# A nanobody against a ClpX-type ZB domain: reading the interface mutation by mutation

The surface this nanobody covers is made mostly of loops, with exposed tryptophans set among polar and charged side chains. It belongs to a ClpX-type ZB domain-containing protein from a Deltaproteobacteria bacterium, and the sequence here may be just one domain of it.

Target sequence: MSDIQEDWRLQGQEWLREELLRYEQYKPQKAGSEHDHCEFCWTRFRTVAKEGVATEGYVTPDRRWICESCYEDFKLLFDWILEI

Starting nanobody (VHH): QVQLVESGGGLVQAGGSLRLSCTASGRTSSIGYNAWFRQAPGKEREFLATVSVSDGRTYYMDSVKGRFTISRDKGKNTVYLQMDSLKPEDTAVYYCTARVPTRGGGNYWGQGTQVTVSS

The two are predicted to dock like this:
């Protein structure tokens, strides 16, 4: 509880509470533009696997991305709804 | 809606110090957080430090804790990274960021400034 409240990854993302998320393979909105980062830890998303990047994760309807680790760490705090 | 420009990069000897600046323009009152990242050749961007605009709370990755200090000058819309005890492995392009923590907001990045630390 208190450790989550002081987690550096928490930077005002209250607007994400109760958001509908889909688990997807990463796809940039614009071809050739891989500039998405996790909304919490800023891990970069890429279409090709390499050290230090994510190739899939959770995404909101307006295409904001959340990596697997941050999803697992914060899902209870944010009450996310997983859409199949 | 937020533009960021880094400055202060350059060449410095190991053990030296350098101060990076990042000036924000545009809708700067919406900024909630600032951060610094770096990218060394052949590596992905690495998070270094962040500061909260509202309460000044900071966080540092272990690799730079005690050597780097993030700070803000609210009156100038400028965030700084003071880098002390520099090592050759600190050589990288340094990027500042601003986060506007709303659905309509986003994460904004500067163009980067090169820091080269010689041995």
């Amino acid at each position: 509880m208190s450790d989550i409240q002081e987690d550096w990854r928490l930077q005002g993302q209250e607007w994400l509470r109760e958001e509908l998320l889909r688990y997807e393979q990463y796809k940039p909105q614009k071809a050739g533009s891989e500039h998405d980062h996790c909304e919490f830890c800023w891990t970069r998303f890429r279409t090709v696997a390499k050290e230090g990047v994510a190739t899939e994760g959770y995404v909101t309807p307006d295409r904001r991305w959340i990596c697997e680790s941050c999803y697992e760490d914060f899902k209870l705090l944010f009450d996310w709804i997983l859409e199949i | 809606q937020v533009q960021l420009v880094e400055s202060g990069g350059g060449l410095v000897q190991a053990g030296g110090s350098l101060r990076l600046s990042c000036t924000a323009s545009g809708r700067t009152s919406s900024i909630g957080y600032n951060a610094w990242f770096r990218q060394a050749p052949g590596k992905e961007r690495e998070f270094l430090a962040t500061v909260s605009v509202s309460d000044g709370r900071t966080y540092y990755m272990d690799s730079v804790k005690g050597r780097f200090t993030i700070s803000r000058d609210k009156g100038k819309n400028t965030v700084y990274l003071q880098m002390d005890s520099l090592k050759p492995e600190d050589t990288a392009v340094y990027y500042c960021t601003a986060r506007v923590p709303t659905r309509g907001g986003g994460n904004y990045w500067g163009q980067g400034t090169q820091v080269t630390v010689s041995s």

All structures and binding changes here are computed by structure prediction, and none is measured. Numbering runs sequentially along each chain, not by an antibody scheme. Target residues are always labelled "target", and the rest are the binder's. Each variant is built on and compared with the reference, meaning the best design so far.

## CDR3 and CDR2 along the target's loops

The first mutation is N107->D, at a CDR3 asparagine that rests against target W42. Predicted affinity rises, and this becomes the reference. The aspartate keeps that contact, while A35 now reaches target W42 and R99 engages target C38 and E39. Some contacts go, including the salt bridge from R103 to target D62. Since D107 has no new partner, the benefit probably comes from its neighbours resettling.

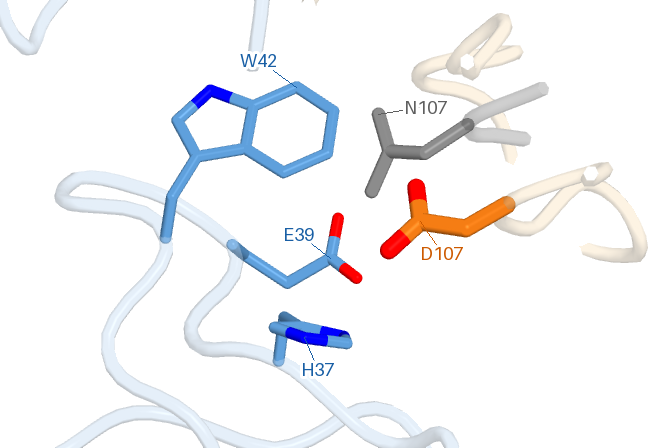
N107->D near target H37, E39 and W42, with the old side chain gray, the new one orange and target residues blue. In every panel, a dashed line is a polar contact in that particular model; the text counts only contacts that most of the models share.

R57->S shortens a CDR2 arginine that only grazes target Q5, E6, D7 and L10. The predicted affinity is unaltered, so the reference stays. Serine makes no lasting contact, which suggests that the arginine gains little from the acidic residues nearby.

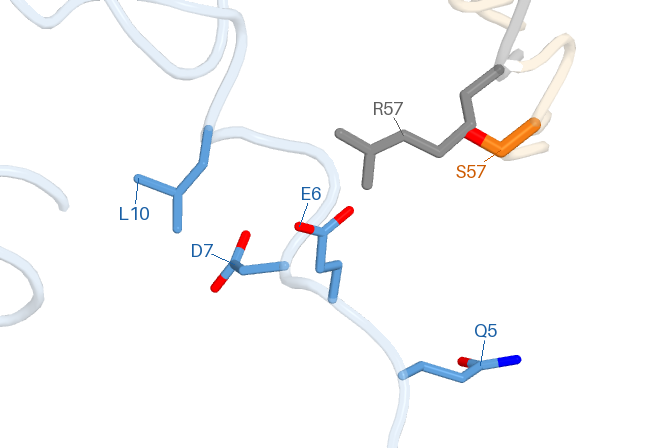
R57->S beside target Q5, E6, D7 and L10.

S52->G/P101->N pairs a CDR2 serine that has no stable target contact with a CDR3 proline whose backbone hydrogen-bonds to target W15. The variant is predicted to enhance affinity, and both mutations carry forward. G52 just brushes target Q11, while N101 lies against target G12 and hydrogen-bonds to the backbone of target Q11 and G12. An amide can donate hydrogen bonds where proline cannot, a plausible source of the gain, though the glycine may contribute too.

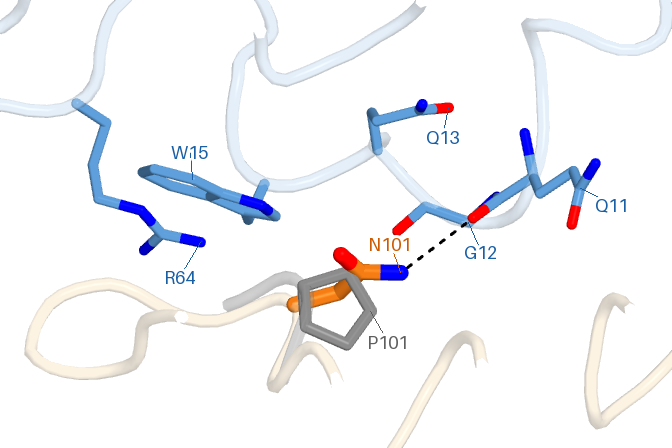
P101->N with target Q11, G12, Q13, W15 and R64.

## Around target W42 and W8

A35->L/T97->V changes a CDR1 and a CDR3 residue that both touch target W42. Modelled binding suffers, and neither mutation is kept. Both new side chains still meet the tryptophan, but the binder shifts position, with F37 leaving target H37 and F47 leaving target W42. Leucine's extra bulk may crowd a snug site, or the threonine hydroxyl may be missed.

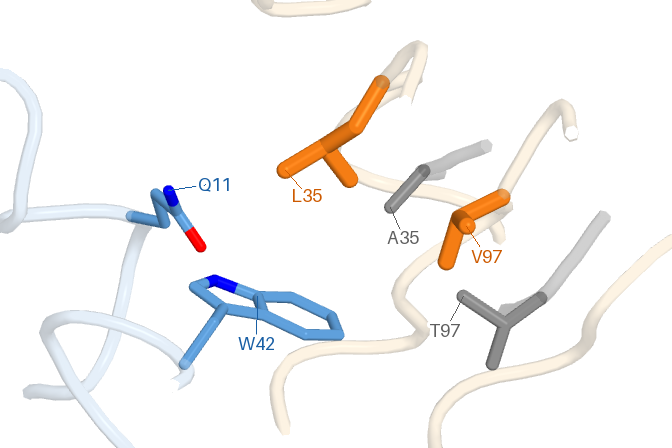
A35->L/T97->V with target Q11 and W42.

R99->K alters a CDR3 arginine that hydrogen-bonds to the backbone of target C38 and E39, lies against target E39 and W42, and sits close to the like-charged target R64. With this mutation, predicted affinity goes up, giving a new reference. Lysine keeps the packing and the bond to target C38, forms a salt bridge with target E39, and no longer sits close to target R64. Y33 also gains contacts with target W8 and R9. The smaller charged group seems to fit better between the target's opposite charges.

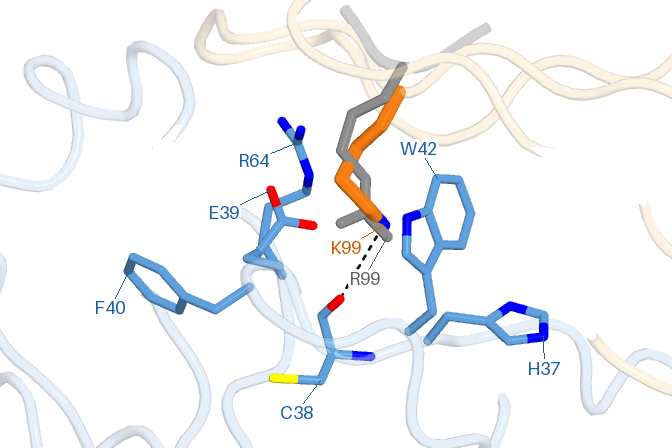
R99->K among target H37, C38, E39, F40, W42 and R64.

In T50->I/G105->E, the CDR2 threonine touches target W8 and W42 and hydrogen-bonds to the latter, while the CDR3 glycine is in faint contact with target D62 and R64. Predicted affinity is severely compromised, and the reference stands. I50 only skims target Q11 and W42, E105 makes a backbone hydrogen bond to target R64, and K99 ends up near that arginine's charge. Losing a small polar group between the tryptophans is a likely cost, but replacing the flexible glycine could also hurt.

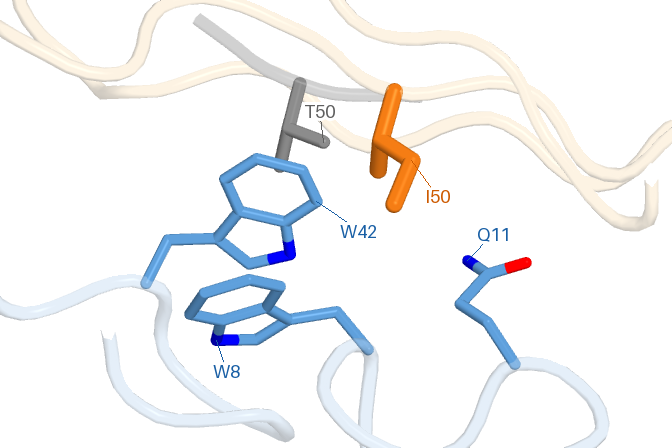
T50->I with target W8, Q11 and W42.

T50->V/Y59->S changes the same threonine along with a CDR2 tyrosine that leans on target W8. The model treats this as a strongly affinity-reducing change, and it is dropped. Both new residues still touch target W8, but position 50 loses target W42, as does F47. Valine is close to threonine in shape, so the missing hydroxyl is again a suspect. The loss of the tyrosine ring prevents a firm assignment.

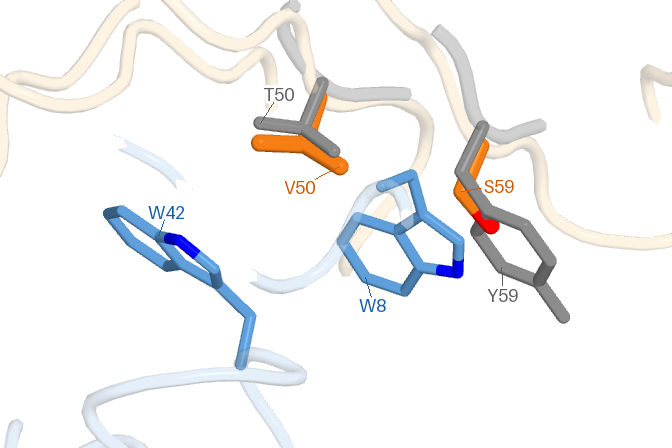
T50->V/Y59->S with target W8 and W42.

## CDR3 near target W15 and R64

N101->D puts a charge on the residue that hydrogen-bonds to the backbone of target Q11 and G12 and touches target W15. Predicted binding suffers badly, so asparagine stays. Aspartate lies against target G12 and W15, but the hydrogen bonds are gone. With nearly the same shape and no side-chain donor, it probably presents an unsatisfied negative charge to backbone carbonyls.

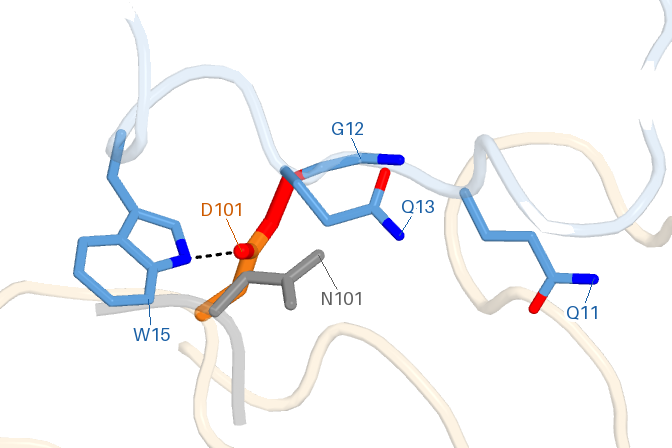
N101->D with target Q11, G12, Q13 and W15.

Y59->W/T102->I enlarges the ring on target W8 and replaces a CDR3 threonine whose backbone hydrogen-bonds to target R64. The binder's computed affinity falls, and the pair is discarded. W59 and I102 retain those same interactions, and although some neighbours adjust, the contacts offer no clear explanation.

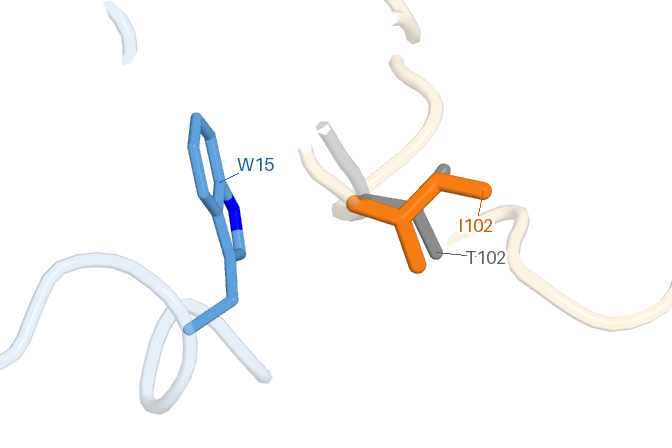
T102->I near target W15.

R103->I replaces a CDR3 arginine that lies along target W15 and forms a salt bridge with target E19. Predicted affinity is heavily compromised, and arginine is retained. Isoleucine touches target W15 and D62 but cannot pair with the glutamate. Hydrophobic contact alone appears insufficient here, where arginine offers both a flat group for the ring and a charge for the acid.

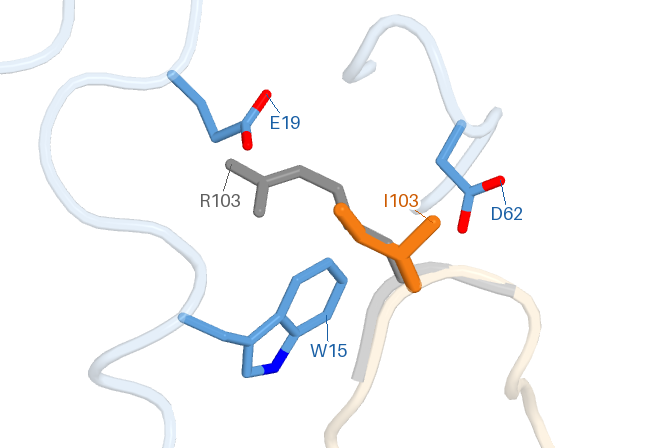
R103->I with target W15, E19 and D62.

Y33->N/V100->R involves a well-connected CDR1 tyrosine, which hydrogen-bonds to the backbone of target W8, R9 and F40 and touches those residues as well as target Q11 and W42. The CDR3 valine makes a backbone hydrogen bond to target R64. The variant is affinity-neutral in the prediction and is not adopted. N33 contacts only target Q11, including a bond to its backbone. R100 keeps its backbone bond and touches target R64 despite their like charges. Either the effects offset each other or the tyrosine matters less than its contacts imply.

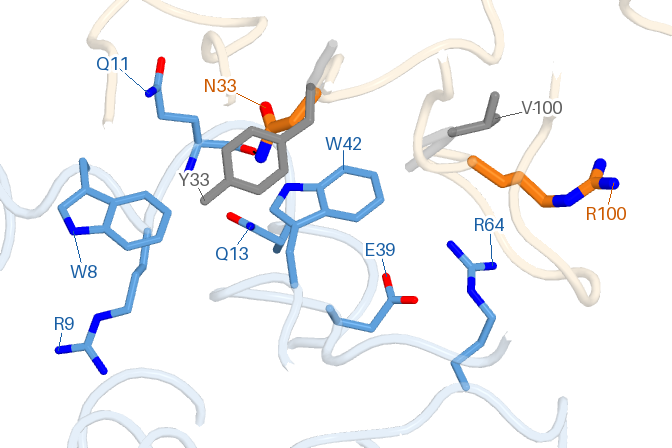
Y33->N/V100->R with target W8, R9, Q11, Q13, E39, W42 and R64.

K99->R/N101->P restores both starting residues, replacing the lysine paired with target E39 and the asparagine bonded to the backbone of target Q11 and G12. Modelled binding weakens sharply, and the reference is unchanged. R99 hydrogen-bonds to target Q11 and the backbone of target C38, E39 and F40, but makes no salt bridge. P101 touches target G12 and regains its backbone bond to target W15. The result fits the earlier gains at these positions without dividing the credit, and it suggests that a busy hydrogen-bond network need not be a better one.

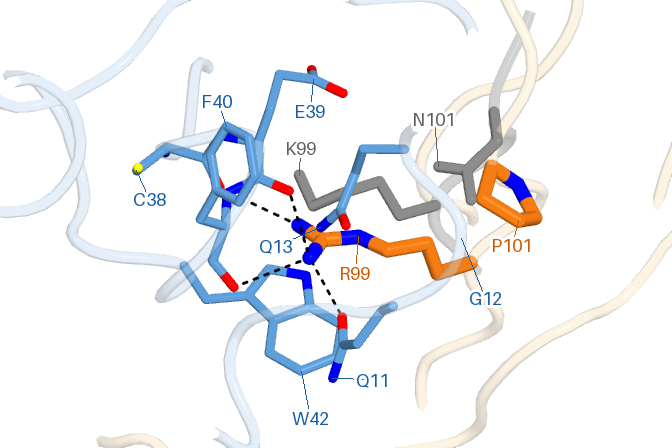
K99->R/N101->P with target Q11, G12, Q13, C38, E39, F40 and W42.

## Beside target Q11 and H37

G32->A adds a methyl group to a CDR1 glycine in light contact with target Q11. Expected affinity drops steeply, so glycine stays. Alanine touches that residue just as lightly, while neighbouring Y33 loses its hold on target W8 and R9. The direct contacts do not explain so large an effect. The loop may need a backbone conformation that glycine adopts more easily.

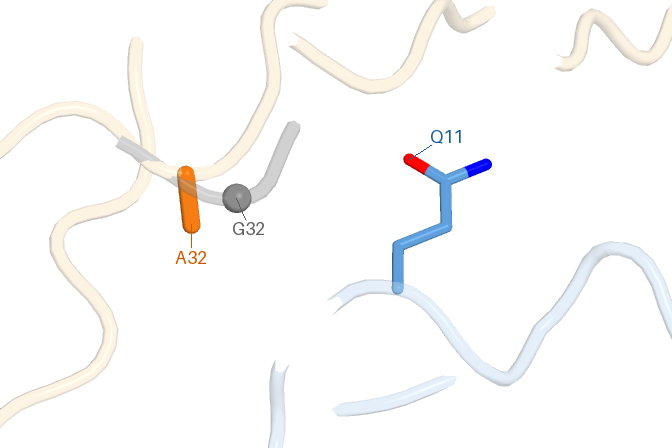
G32->A beside target Q11.

R57->G removes an arginine that, in this reference, touches target E6 and W8 and hydrogen-bonds to the backbone of target E6. Predicted affinity is essentially unaltered, and the mutation is not kept. Glycine merely brushes target Q11. As with serine earlier, the arginine's contacts seem dispensable.

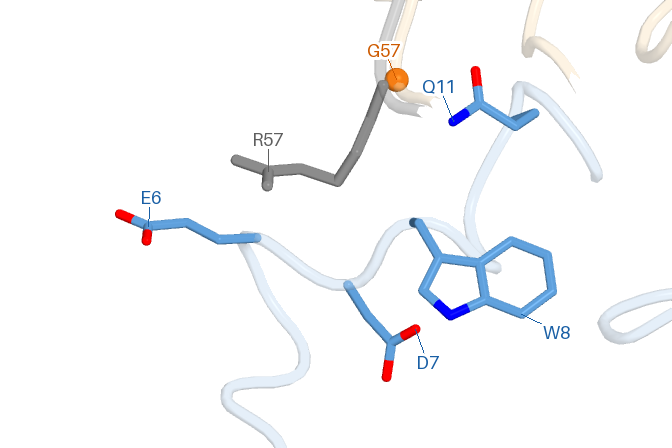
R57->G with target E6, D7, W8 and Q11.

Y33->I changes only the tyrosine that spans target W8, R9, Q11, F40 and W42. It comes out as a neutral change in predicted affinity, leaving the reference in place. Isoleucine touches target Q11 and W42, and T50 switches its hydrogen bond from target W42 to target Q11. The tyrosine's network is apparently replaceable, so its disruption is a poor explanation for the earlier losses. T50's bond to target W42 also looks exchangeable for another polar contact.

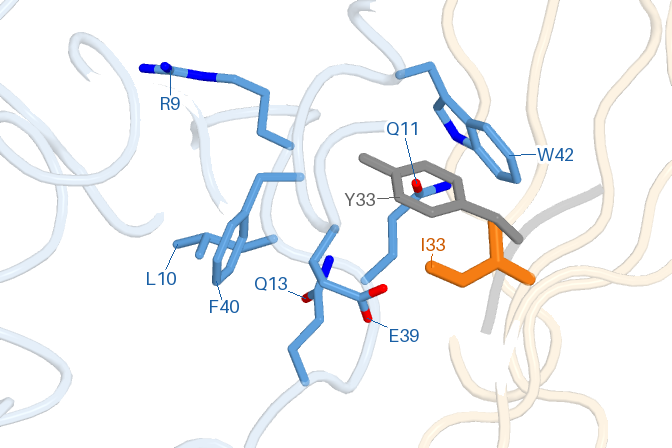
Y33->I with target R9, L10, Q11, Q13, E39, F40 and W42.

Y33->A/D55->S trims the same tyrosine and a CDR2 aspartate that hydrogen-bonds to target Q11 through both backbone and side chain. Predicted binding improves, and this becomes the reference. A33 touches target Q11, S55 grazes target L10, and T50 gains a hydrogen bond to target Q11, while K99 loses its bond to target C38. Less bulk may let the glutamine settle, or removing a negative charge near the target's acidic N-terminal stretch may help. Neither mutation is tested alone.

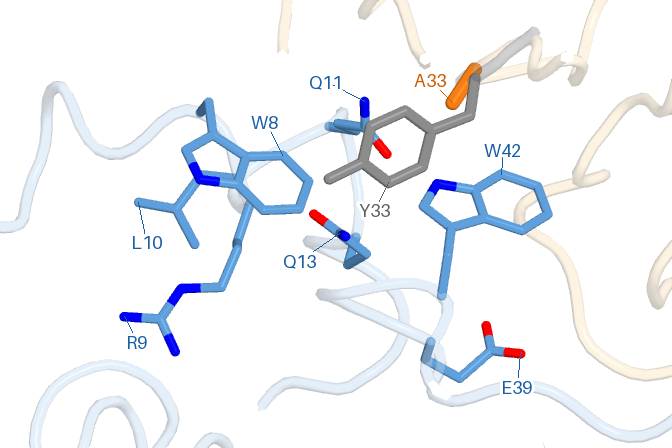
Y33->A with target W8, R9, L10, Q11, Q13, E39 and W42.

D107->L replaces an aspartate that now sits near the like-charged target E39. The binder's predicted affinity holds steady, and D107 is retained. Leucine nestles against target H37 and W42, while K99 trades its salt bridge for hydrogen bonds to target Q11 and the backbone of target E39. These changes may cancel out, and neither the charge at 107 nor that salt bridge appears essential.

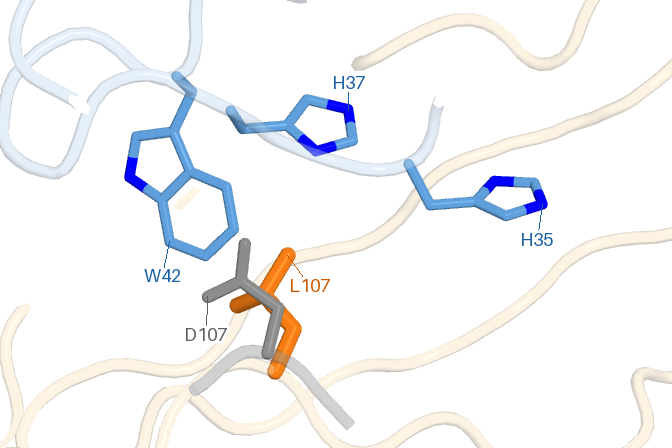
D107->L with target H35, H37 and W42.

## What this surface asks of a binder

The best design overall carries Y33->A/S52->G/D55->S/R99->K/P101->N/N107->D. Its modelled interface is confident, and it is predicted to bind far better than the starting nanobody.

Final sequence: QVQLVESGGGLVQAGGSLRLSCTASGRTSSIGANAWFRQAPGKEREFLATVGVSSGRTYYMDSVKGRFTISRDKGKNTVYLQMDSLKPEDTAVYYCTAKVNTRGGGDYWGQGTQVTVSS

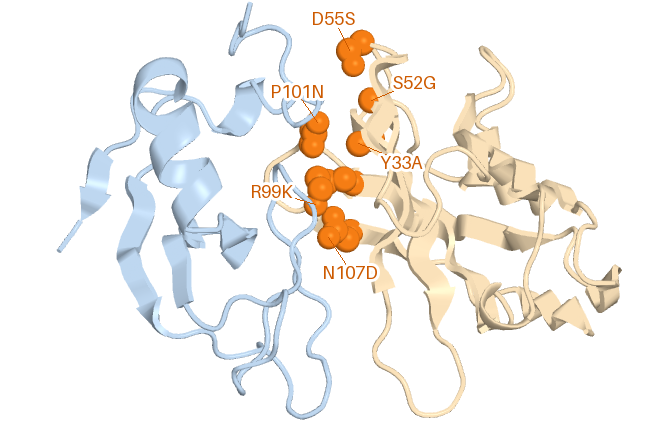
The whole final complex, with the target pale blue, the binder pale orange and side chains that differ from the start as orange spheres.

Target W42 is the hub, surrounded by A35, F37, F47, T50, T97 and K99. The predictions favor keeping the compact residues there and a hydroxyl at 50, with Y59 on target W8, although that evidence comes from paired mutations. In the framework, F37 and W109 meet target H37, and E44 pairs with target R44, R46 and K50. Those positions are never varied.

In CDR3, the predictions favor lysine over arginine at 99 beside target E39, a neutral hydrogen-bond donor at 101 for the backbone of target Q11 and G12, and arginine at 103 for target W15 and E19. V100, T102 and G104 add backbone bonds to target R64 and D62. Near target Q11, the preferred combination is glycine at 32 with small residues at 33, 52 and 55. Position 57 is tolerant, and 107 accepts aspartate or leucine.

The clearest things to avoid, according to the predictions, are aspartate at 101, isoleucine in place of R103, and even a methyl group at 32. Simply making the interface more hydrophobic brings no predicted gain in any of these variants.